Side-chain replacements in an antibody Fv against an AsnC/Lrp domain

The target was the transcription regulator AsnC/Lrp ligand binding domain-containing protein from the TACK group. All structures and outcomes described here came from computation, and no affinity was measured.

Target sequence: MVKACLLIKAVPPKCDNLLSEISQVRGVKKTFLVYGRADLVVFMEAIDFDGILDIIARIHLMDGVRSTETLIEAW

Starting Fv: VH: QVQLQESGPGLVKPSETLSLTCTVSGGSISRNFWSWIRQPPGKGLEWIGYIYSRYTPRYNPSLKSRVTISVDTAKNQFSLNLNSVTAADTAVYYCARAKMILRGGIALPTPMDVWGQGTPVTVSS VL: DIVMTQSPLSLPVTPGEPASMSCRSSQSLLDSNGYNYLDWYLQKPGQSPQLLIYLNSNRASGVSDRFSGSGSGTNFTLKISRVEAEDVGVYYCMQNFERPFTFGPGTKVDIK

In silico complex, binder last:
């Protein structure tokens, strides 16, 4: 399994809907609203790196996502 | 080496629907952003919209009420439908792939790194 | 929508000499990670566009190291260190910072 943490900057009025929508994506393990340089944090897992990119691409399609930053588990 | 080829009628009557198909070869339609772009004669480029796999497409607001983009994974194709066309929709239509890239552990949204040859479409009586 | 502008709109060049063109955006294209979401495309006569530069400073696969991108935020520059005859065409900048993605009007590069 490949593990990653996604930091999301989003349009503020959309954050509650994004929290709900992202939480339903297969491979997302936990999502929560945050303060600071990001608006949401997402913990996710996939079988391989391509699976992580698939989750990120699906999130980028959602309404209100401005940018994402992904941190891959170190080895 | 992914290759893209647009197909569809070159002439469409006003008020009808423009339908184009982009055939993907040398790769899978899954796990890429697939875009449509157009270029009116002698003018610049306009992004129409894109789709990732079979998920909800996103459209340029200027066309949103008239445009549909869809994917047929069995045929390895994606399509453009533009309703109620006028002479202003006359253009060369391109399909393009945008691949998600990773840099320094950061997954970044995507440049359009593969383009089809383009297909000219004229809207005329 | 983010408006993209380019100057000059027409750029006559001499083979062997350097060339430079600019692109400006109505909003910053710089994200919190320091990436500028600005791409450059070349459309040679009679061809579809081809990617030259992505994220402002990265050359696409197969693109000559004669091409380089620089700038940040709202002001960007594409440079050709030594122009070749095959560099003629229209150069478009494009932002993919936010939807709808938008192109500049293009800089047409021609041999003098």
């Amino acid at each position: 399994m490949v593990k990653a943490c996604l930091l999301i900057k989003a349009v503020p009025p959309k954050c509650d809907n994004l929290l709900s929508e992202i939480s339903q994506v297969r491979g997302v393990k936990k999502t929560f609203l945050v303060y600071g340089r990001a608006d949401l944090v997402v913990f996710m897992e996939a079988i391989d790196f391509d699976g992580i990119l698939d989750i990120i691409a699906r999130i980028h399609l959602m309404d209100g996502v401005r940018s994402t930053e992904t941190l891959i588990e170190a080895w | 080496q992914v290759q893209l080829q647009e197909s569809g009628p070159g002439l469409v009557k006003p008020s009808e629907t423009l339908s184009l198909t982009c055939t993907v070869s040398g790769g899978s339609i899954s796990r890429n952003f697939w875009s449509w772009i157009r270029q009116p004669p002698g003018k610049g480029l306009e992004w129409i919209g894109y789709i990732y796999s079979r998920y909800t497409p996103r459209y340029n607001p200027s066309l949103k009420s008239r445009v549909t983009i869809s994917v047929d994974t069995a045929k390895n194709q994606f399509s453009l439908n533009l309703n109620s066309v006028t002479a202003a929709d006359t253009a060369v239509y391109y399909c393009a792939r945008a691949k998600m890239i990773l840099r320094g552990g950061i997954a970044l949204p995507t440049p359009m790194d593969v383009w089809g040859q383009g297909t000219p479409v004229t809207v005329s009586s | 929508d983010i408006v993209m502008t380019q100057s000059p709109l027409s750029l006559p060049v001499t083979p062997g000499e350097p060339a430079s063109m600019s692109c400006r955006s109505s909003q910053s294209l710089l994200d919190s990670n320091g990436y500028n979401y600005l791409d450059w495309y070349l459309q040679k006569p009679g061809q579809s566009p081809q990617l030259l530069i992505y994220l402002n400073s990265n050359r696409a696969s197969g693109v000559s190291d004669r091409f380089s991108g620089s700038g940040s935020g709202t002001n960007f520059t594409l440079k050709i260190s030594r122009v070749e005859a095959e560099d003629v065409g229209v150069y478009y900048c494009m932002q993919n910072f936010e939807r709808p993605f938008t192109f500049g009007p293009g800089t047409k590069v021609d041999i003098k």

Numbering is sequential along each chain. Antibody residues are marked VH or VL; all others belong to the target.

The starting design sat mainly against a target helix. VH Phe33, Tyr50, Tyr52 and Arg58 surrounded Leu61, while VH Tyr52 and Tyr55 hydrogen-bonded to Asp54 and Arg58, respectively. CDR-H3 covered Ile56 and His60 and reached strand residue Glu69, and VL Arg99 bonded to the backbone of His60 and Met62. This design was the first incumbent, the running best on which each mutant was built.

1. VH R31K and VL N33D replaced residues resting against Asp50 and Glu69, respectively. The modelled interaction became much weaker, and no reliable pose emerged. Placing a carboxylate beside Glu69 may have caused repulsion.

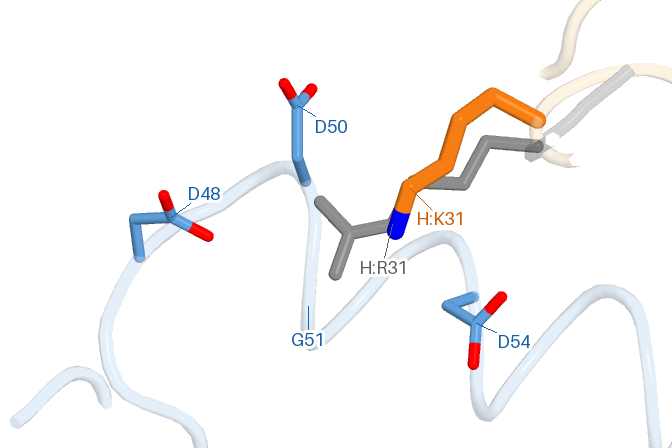
VH R31K near Asp50 and Asp54, with the old side chain gray, the new one orange and target residues blue. Dashes in these pictures mark polar contacts in a single prediction; the text follows the consensus of the predictions, so the two can differ.

2. VH R31K, at the Asp50 contact, was paired with VH L108F, in a CDR-H3 position lacking steady contact. The modelled interface improved, and this mutant became the incumbent. Neither new side chain touched the target consistently, leaving the gain unexplained. The tolerance of lysine here cast suspicion on VL N33D in the previous mutant.

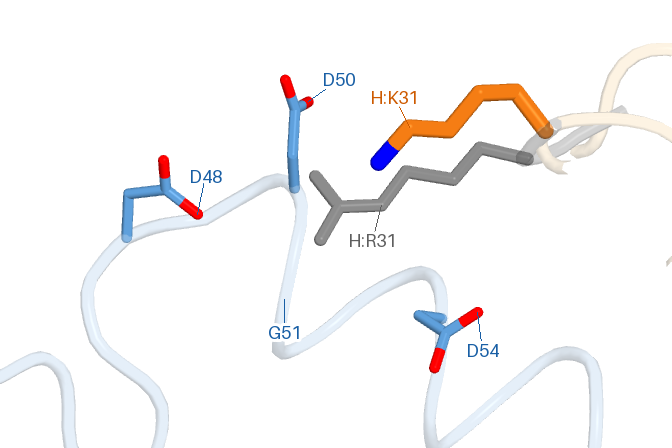
VH R31K near Asp48, Asp50 and Asp54.

3. VH F33P replaced the ring lying on Ala57 and Leu61, and VL D31T a hydrogen-bond partner of Ser67. The pair was predicted to be strongly deleterious, with no dependable pose. Proline probably covered the helix poorly and may have distorted CDR-H1.

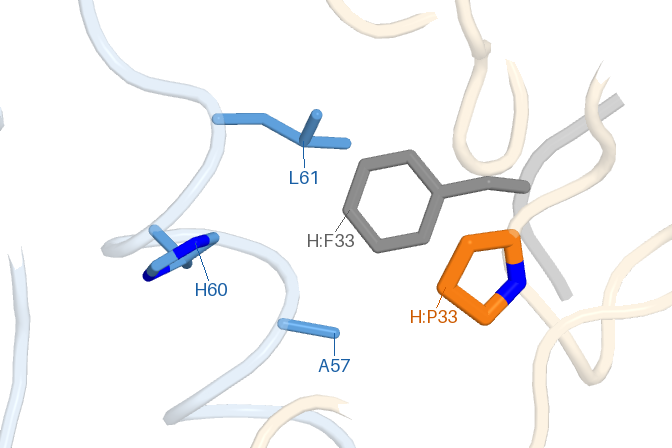
VH F33P facing Ala57, His60 and Leu61.

4. VH Y50R, Y55K and G105W altered residues that touched Leu61, Arg58 and the Thr70 backbone, respectively. The modelled interface deteriorated sharply, and the pose was uncertain. Positive charges beside a leucine and an arginine, or bulk in place of a flexible glycine, could each have contributed.

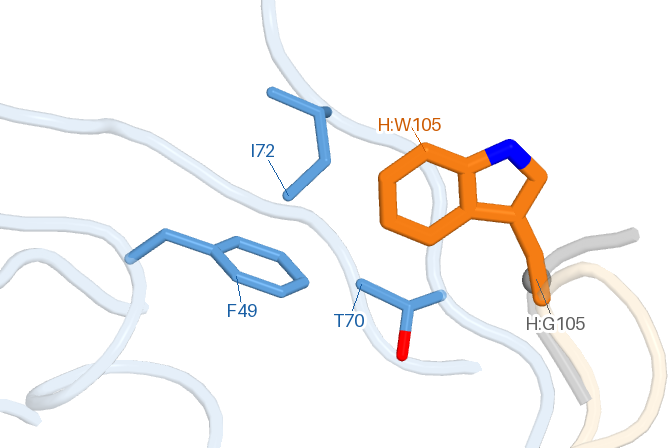
VH G105W near Phe49, Thr70 and Ile72.

5. VH L102K replaced a leucine against Phe49 and Leu53, and VL F97Y a ring against Arg66. Predicted binding was far weaker. VL Tyr97 bonded to Lys9 and Glu69, but the pose shifted, CDR-H3 lost backbone bonds to Thr68 and Thr70, and VL Asp31 approached the like-charged Glu69. The new bonds apparently could not compensate.

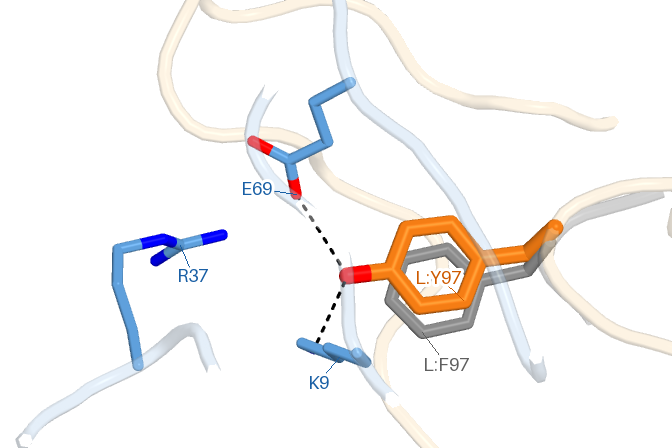
VL F97Y near Lys9, Arg37 and Glu69, with the old binder laid onto the new pose.

6. VH Y50V shortened a side chain touching Leu61, and VH P109H replaced a proline against His60. The modelled interaction became much stronger, and both replacements entered the incumbent. VH Val50 only grazed Leu61, while VH His109 bonded to the His60 backbone. VH Phe33 gained contact with His60, and VH Arg58 traded its Leu61 backbone bond for a salt bridge to Glu21. The smaller valine may have let its neighbors settle, although neither replacement was tested alone.

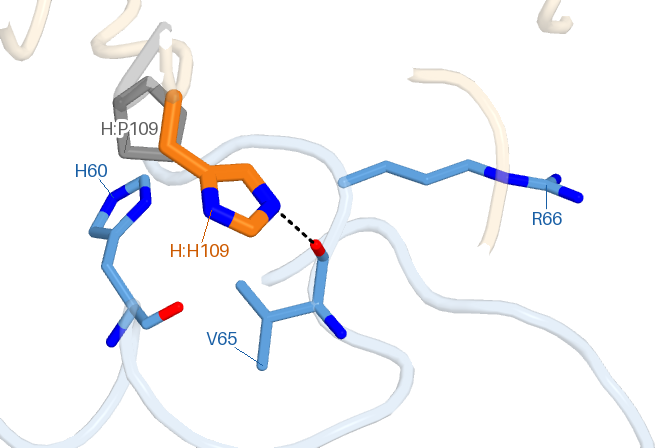
VH P109H near His60, Val65 and Arg66, with the old binder laid onto the new pose.

7. VH R58S removed the partner of Glu21 and Leu61, VH F108G a ring now touching Ser67, and VL E98T a salt bridge to Arg66. Together they were predicted to be highly deleterious. The pose moved, the serine and threonine scarcely reached the target, and VL Asp31 lost its bridges to Lys9 and Arg66. A new backbone bond from VH Gly108 to His60 seemed a poor exchange for this charge pairing.

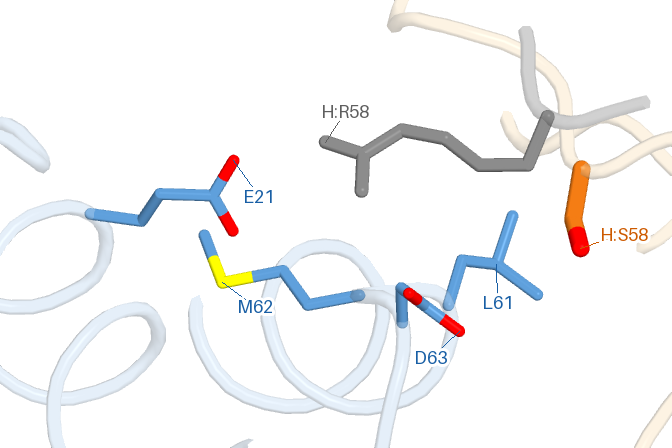
VH R58S near Glu21, Leu61 and Asp63.

8. VH F108N, VL S32D and VL F97D changed residues contacting Ser67, Lys9 and Arg66, respectively. The modelled interface deteriorated greatly. In a shifted pose, VH Asn108 bonded to Thr68 and Thr70, and VL Asp32 paired with Lys9 and Arg37, but VL Asp97 hardly met Arg66. Aromatic packing may have been worth more than the added polar contacts.

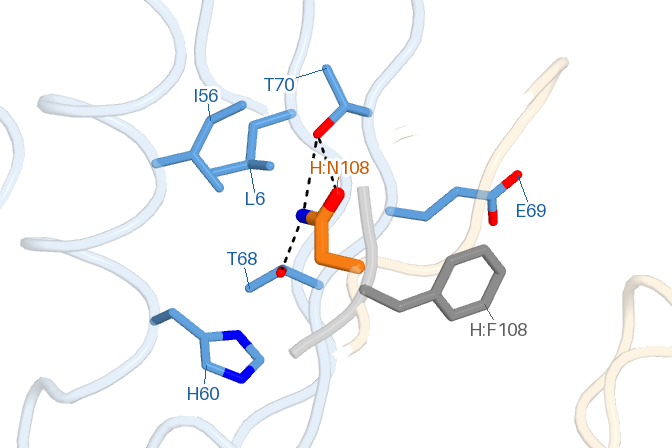
VH F108N near His60, Thr68 and Thr70, with the old binder laid onto the new pose.

9. VH A107I enlarged a residue bonded backbone to backbone with Thr68, and VL N33D replaced one now bonded to Ser67. The modelled interaction got weaker. Both new side chains lay against Glu69, and VH Phe33 left His60. Repulsion between VL Asp33 and Glu69 was a plausible cause, consistent with the first mutant.

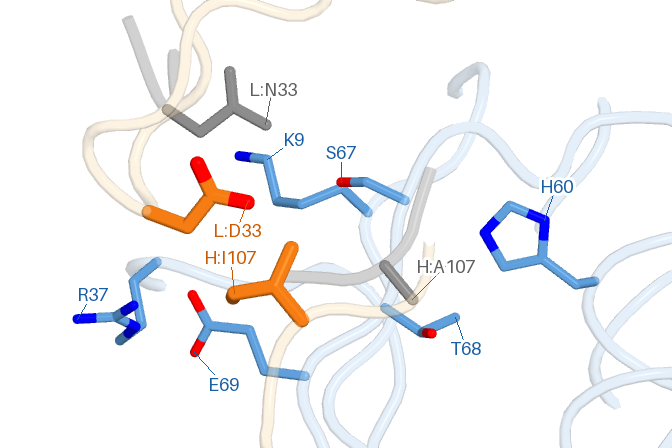
VH A107I and VL N33D near Ser67, Thr68 and Glu69.

10. VH A107I, at the Thr68 backbone contact, came with VH H109P, which removed the bond to His60, and VH P111V, at a position without steady contact. The combination was predicted to be beneficial and became the incumbent. VH Ile107 packed against His60 while keeping the Thr68 bond, the restored VH Pro109 met Arg66, and VL Tyr37 gained a bond to the Arg66 backbone. VH Val111 stayed clear of the target. CDR-H3 perhaps fitted better between helix and strand, and the histidine's bond was evidently dispensable.

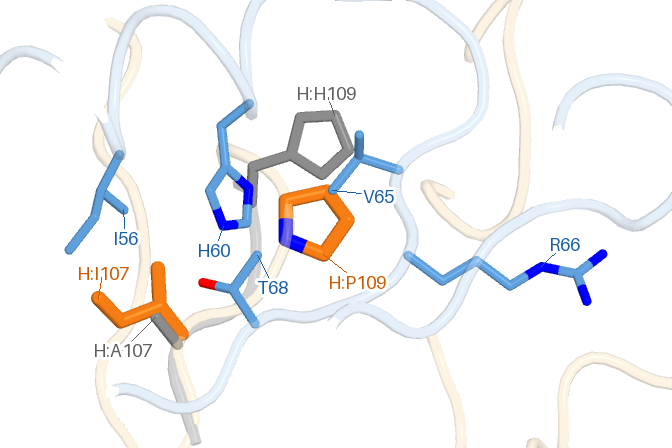
VH A107I and H109P near His60, Arg66 and Thr68.

11. VH Y55I replaced a ring on Arg58, and VH F108L one that only brushed His60, Arg66 and Ser67. A much weaker interaction was predicted. VH Ile55 touched Arg58 and Leu61, and VH Leu108 remained peripheral, yet VL Asp31 lost Lys9 and VL Tyr37 its Arg66 backbone bond. The rings may have helped position the Fv.

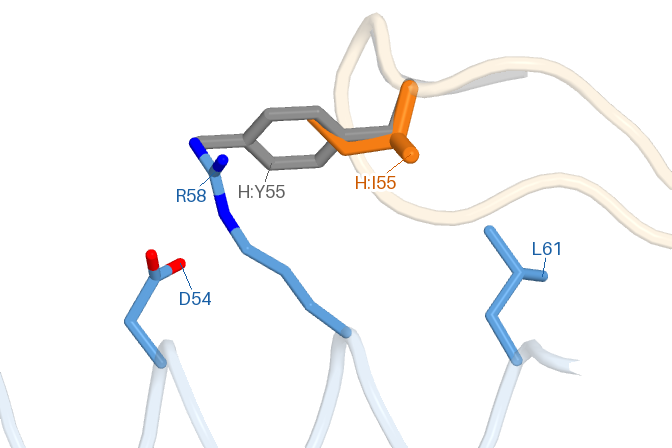
VH Y55I beside Asp54, Arg58 and Leu61.

12. VH F108V and P109W changed that lightly engaged phenylalanine and the proline on Arg66. The modelled interface deteriorated markedly. The valine made no steady contact, the tryptophan made little, and the salt bridges to Lys9 and Asp63 disappeared. A reshaped CDR-H3 may have disturbed the adjoining VL contacts.

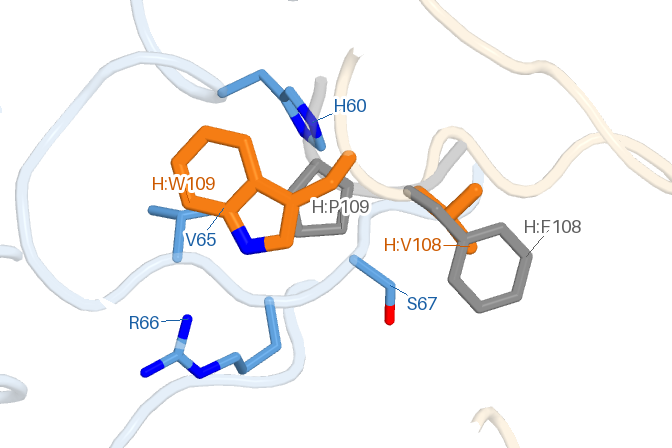
VH F108V and P109W near His60, Arg66 and Ser67.

13. VL Y37F and F97I altered two residues that both packed against and hydrogen-bonded to Arg66. The predicted effect was strongly deleterious. Packing persisted, but both bonds vanished, as did the bridge to Lys9. Phenylalanine lacks tyrosine's hydroxyl, and the branched isoleucine may have displaced the backbone that had made the other bond.

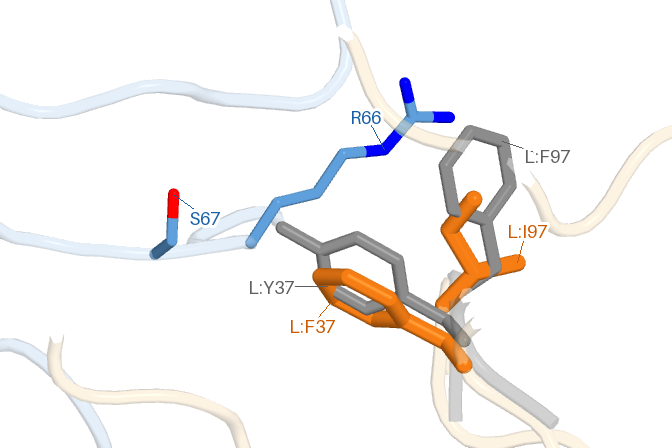
VL F97I and Y37F beside Arg66 and Ser67.

14. VH Y55R replaced the ring on Arg58, and VH R58Y the arginine spanning Glu21, Leu61 and Met62. The modelled interaction weakened greatly. VH Arg55 paired with Asp54 but lay close to the target's Arg58, while VH Tyr58 merely packed on Asp63. Repulsion and loss of the Glu21 bridge probably outweighed the new pairing.

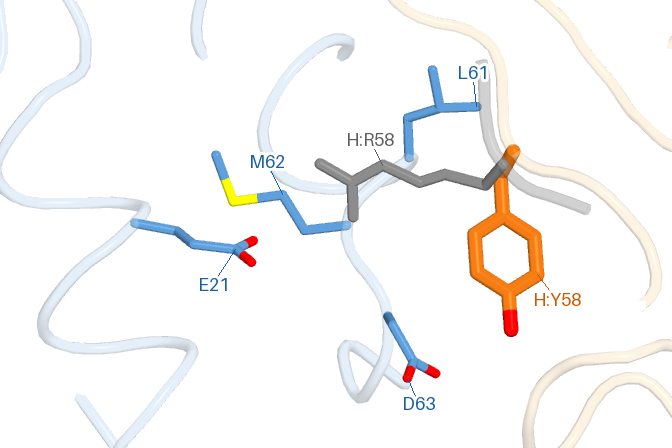
VH R58Y near Glu21, Leu61 and Asp63.

15. VH Y52I replaced the tyrosine that bonded to Asp54 and covered Ala57, Arg58 and Leu61, while VH R58N shortened the partner of Glu21. The modelled interface suffered a large deterioration. The isoleucine retained only Leu61, and the asparagine made glancing contacts. Both seemed too short for the roles they inherited.

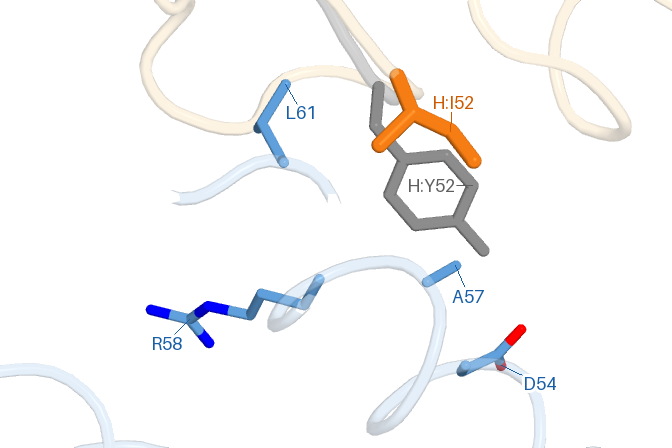
VH Y52I facing Asp54, Ala57, Arg58 and Leu61.

16. VH Y52Q and R58H changed the same partners of the helix and Glu21. These replacements were predicted to be severely deleterious, and no pose could be trusted. Glutamine presumably lacked the ring's broad surface, and histidine the reach and dependable charge of arginine.

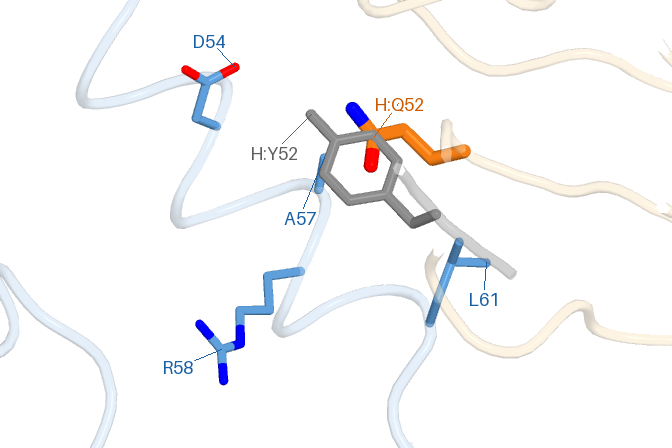
VH Y52Q facing Asp54, Ala57, Arg58 and Leu61.

The best design overall was mutant 10, carrying VH R31K, Y50V, A107I, L108F and P111V with VL unchanged. Its interface was confidently modelled, and its predicted interaction was much stronger than that of the start.

Final Fv: VH: QVQLQESGPGLVKPSETLSLTCTVSGGSISKNFWSWIRQPPGKGLEWIGVIYSRYTPRYNPSLKSRVTISVDTAKNQFSLNLNSVTAADTAVYYCARAKMILRGGIIFPTVMDVWGQGTPVTVSS VL: DIVMTQSPLSLPVTPGEPASMSCRSSQSLLDSNGYNYLDWYLQKPGQSPQLLIYLNSNRASGVSDRFSGSGSGTNFTLKISRVEAEDVGVYYCMQNFERPFTFGPGTKVDIK

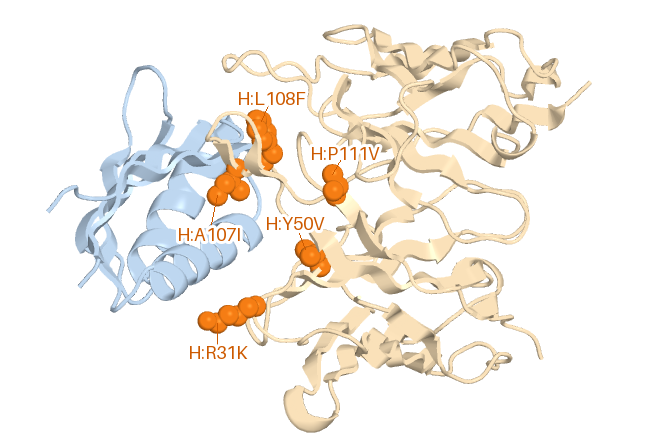
The final complex, with the target pale blue, the binder pale orange and side chains differing from the start as orange spheres.

Because replacements were always tested in groups, individual preferences remained inferences. The predictions favored aromatic and nonpolar cover for the helix from Asp54 to Leu61, supplied by VH Phe33, Tyr52, Tyr55, Met100 and Ile107, with a small valine at VH 50. Around this patch they favored complementary charges: VH Arg58 for Glu21, VL Arg99 for Asp63, VL Asp31 for Lys9 and VL Glu98 for Arg66. Arg66 was also well served by the rings and hydrogen bonds of VL Tyr37 and Phe97, and Thr68 by backbone pairing with CDR-H3. Phenylalanine was preferred at VH 108 despite its slight contact. The predictions disfavored acids near Glu69, positive charges beside the target's Arg58, shortening VH Arg58, and trading aromatic packing for extra polar bonds.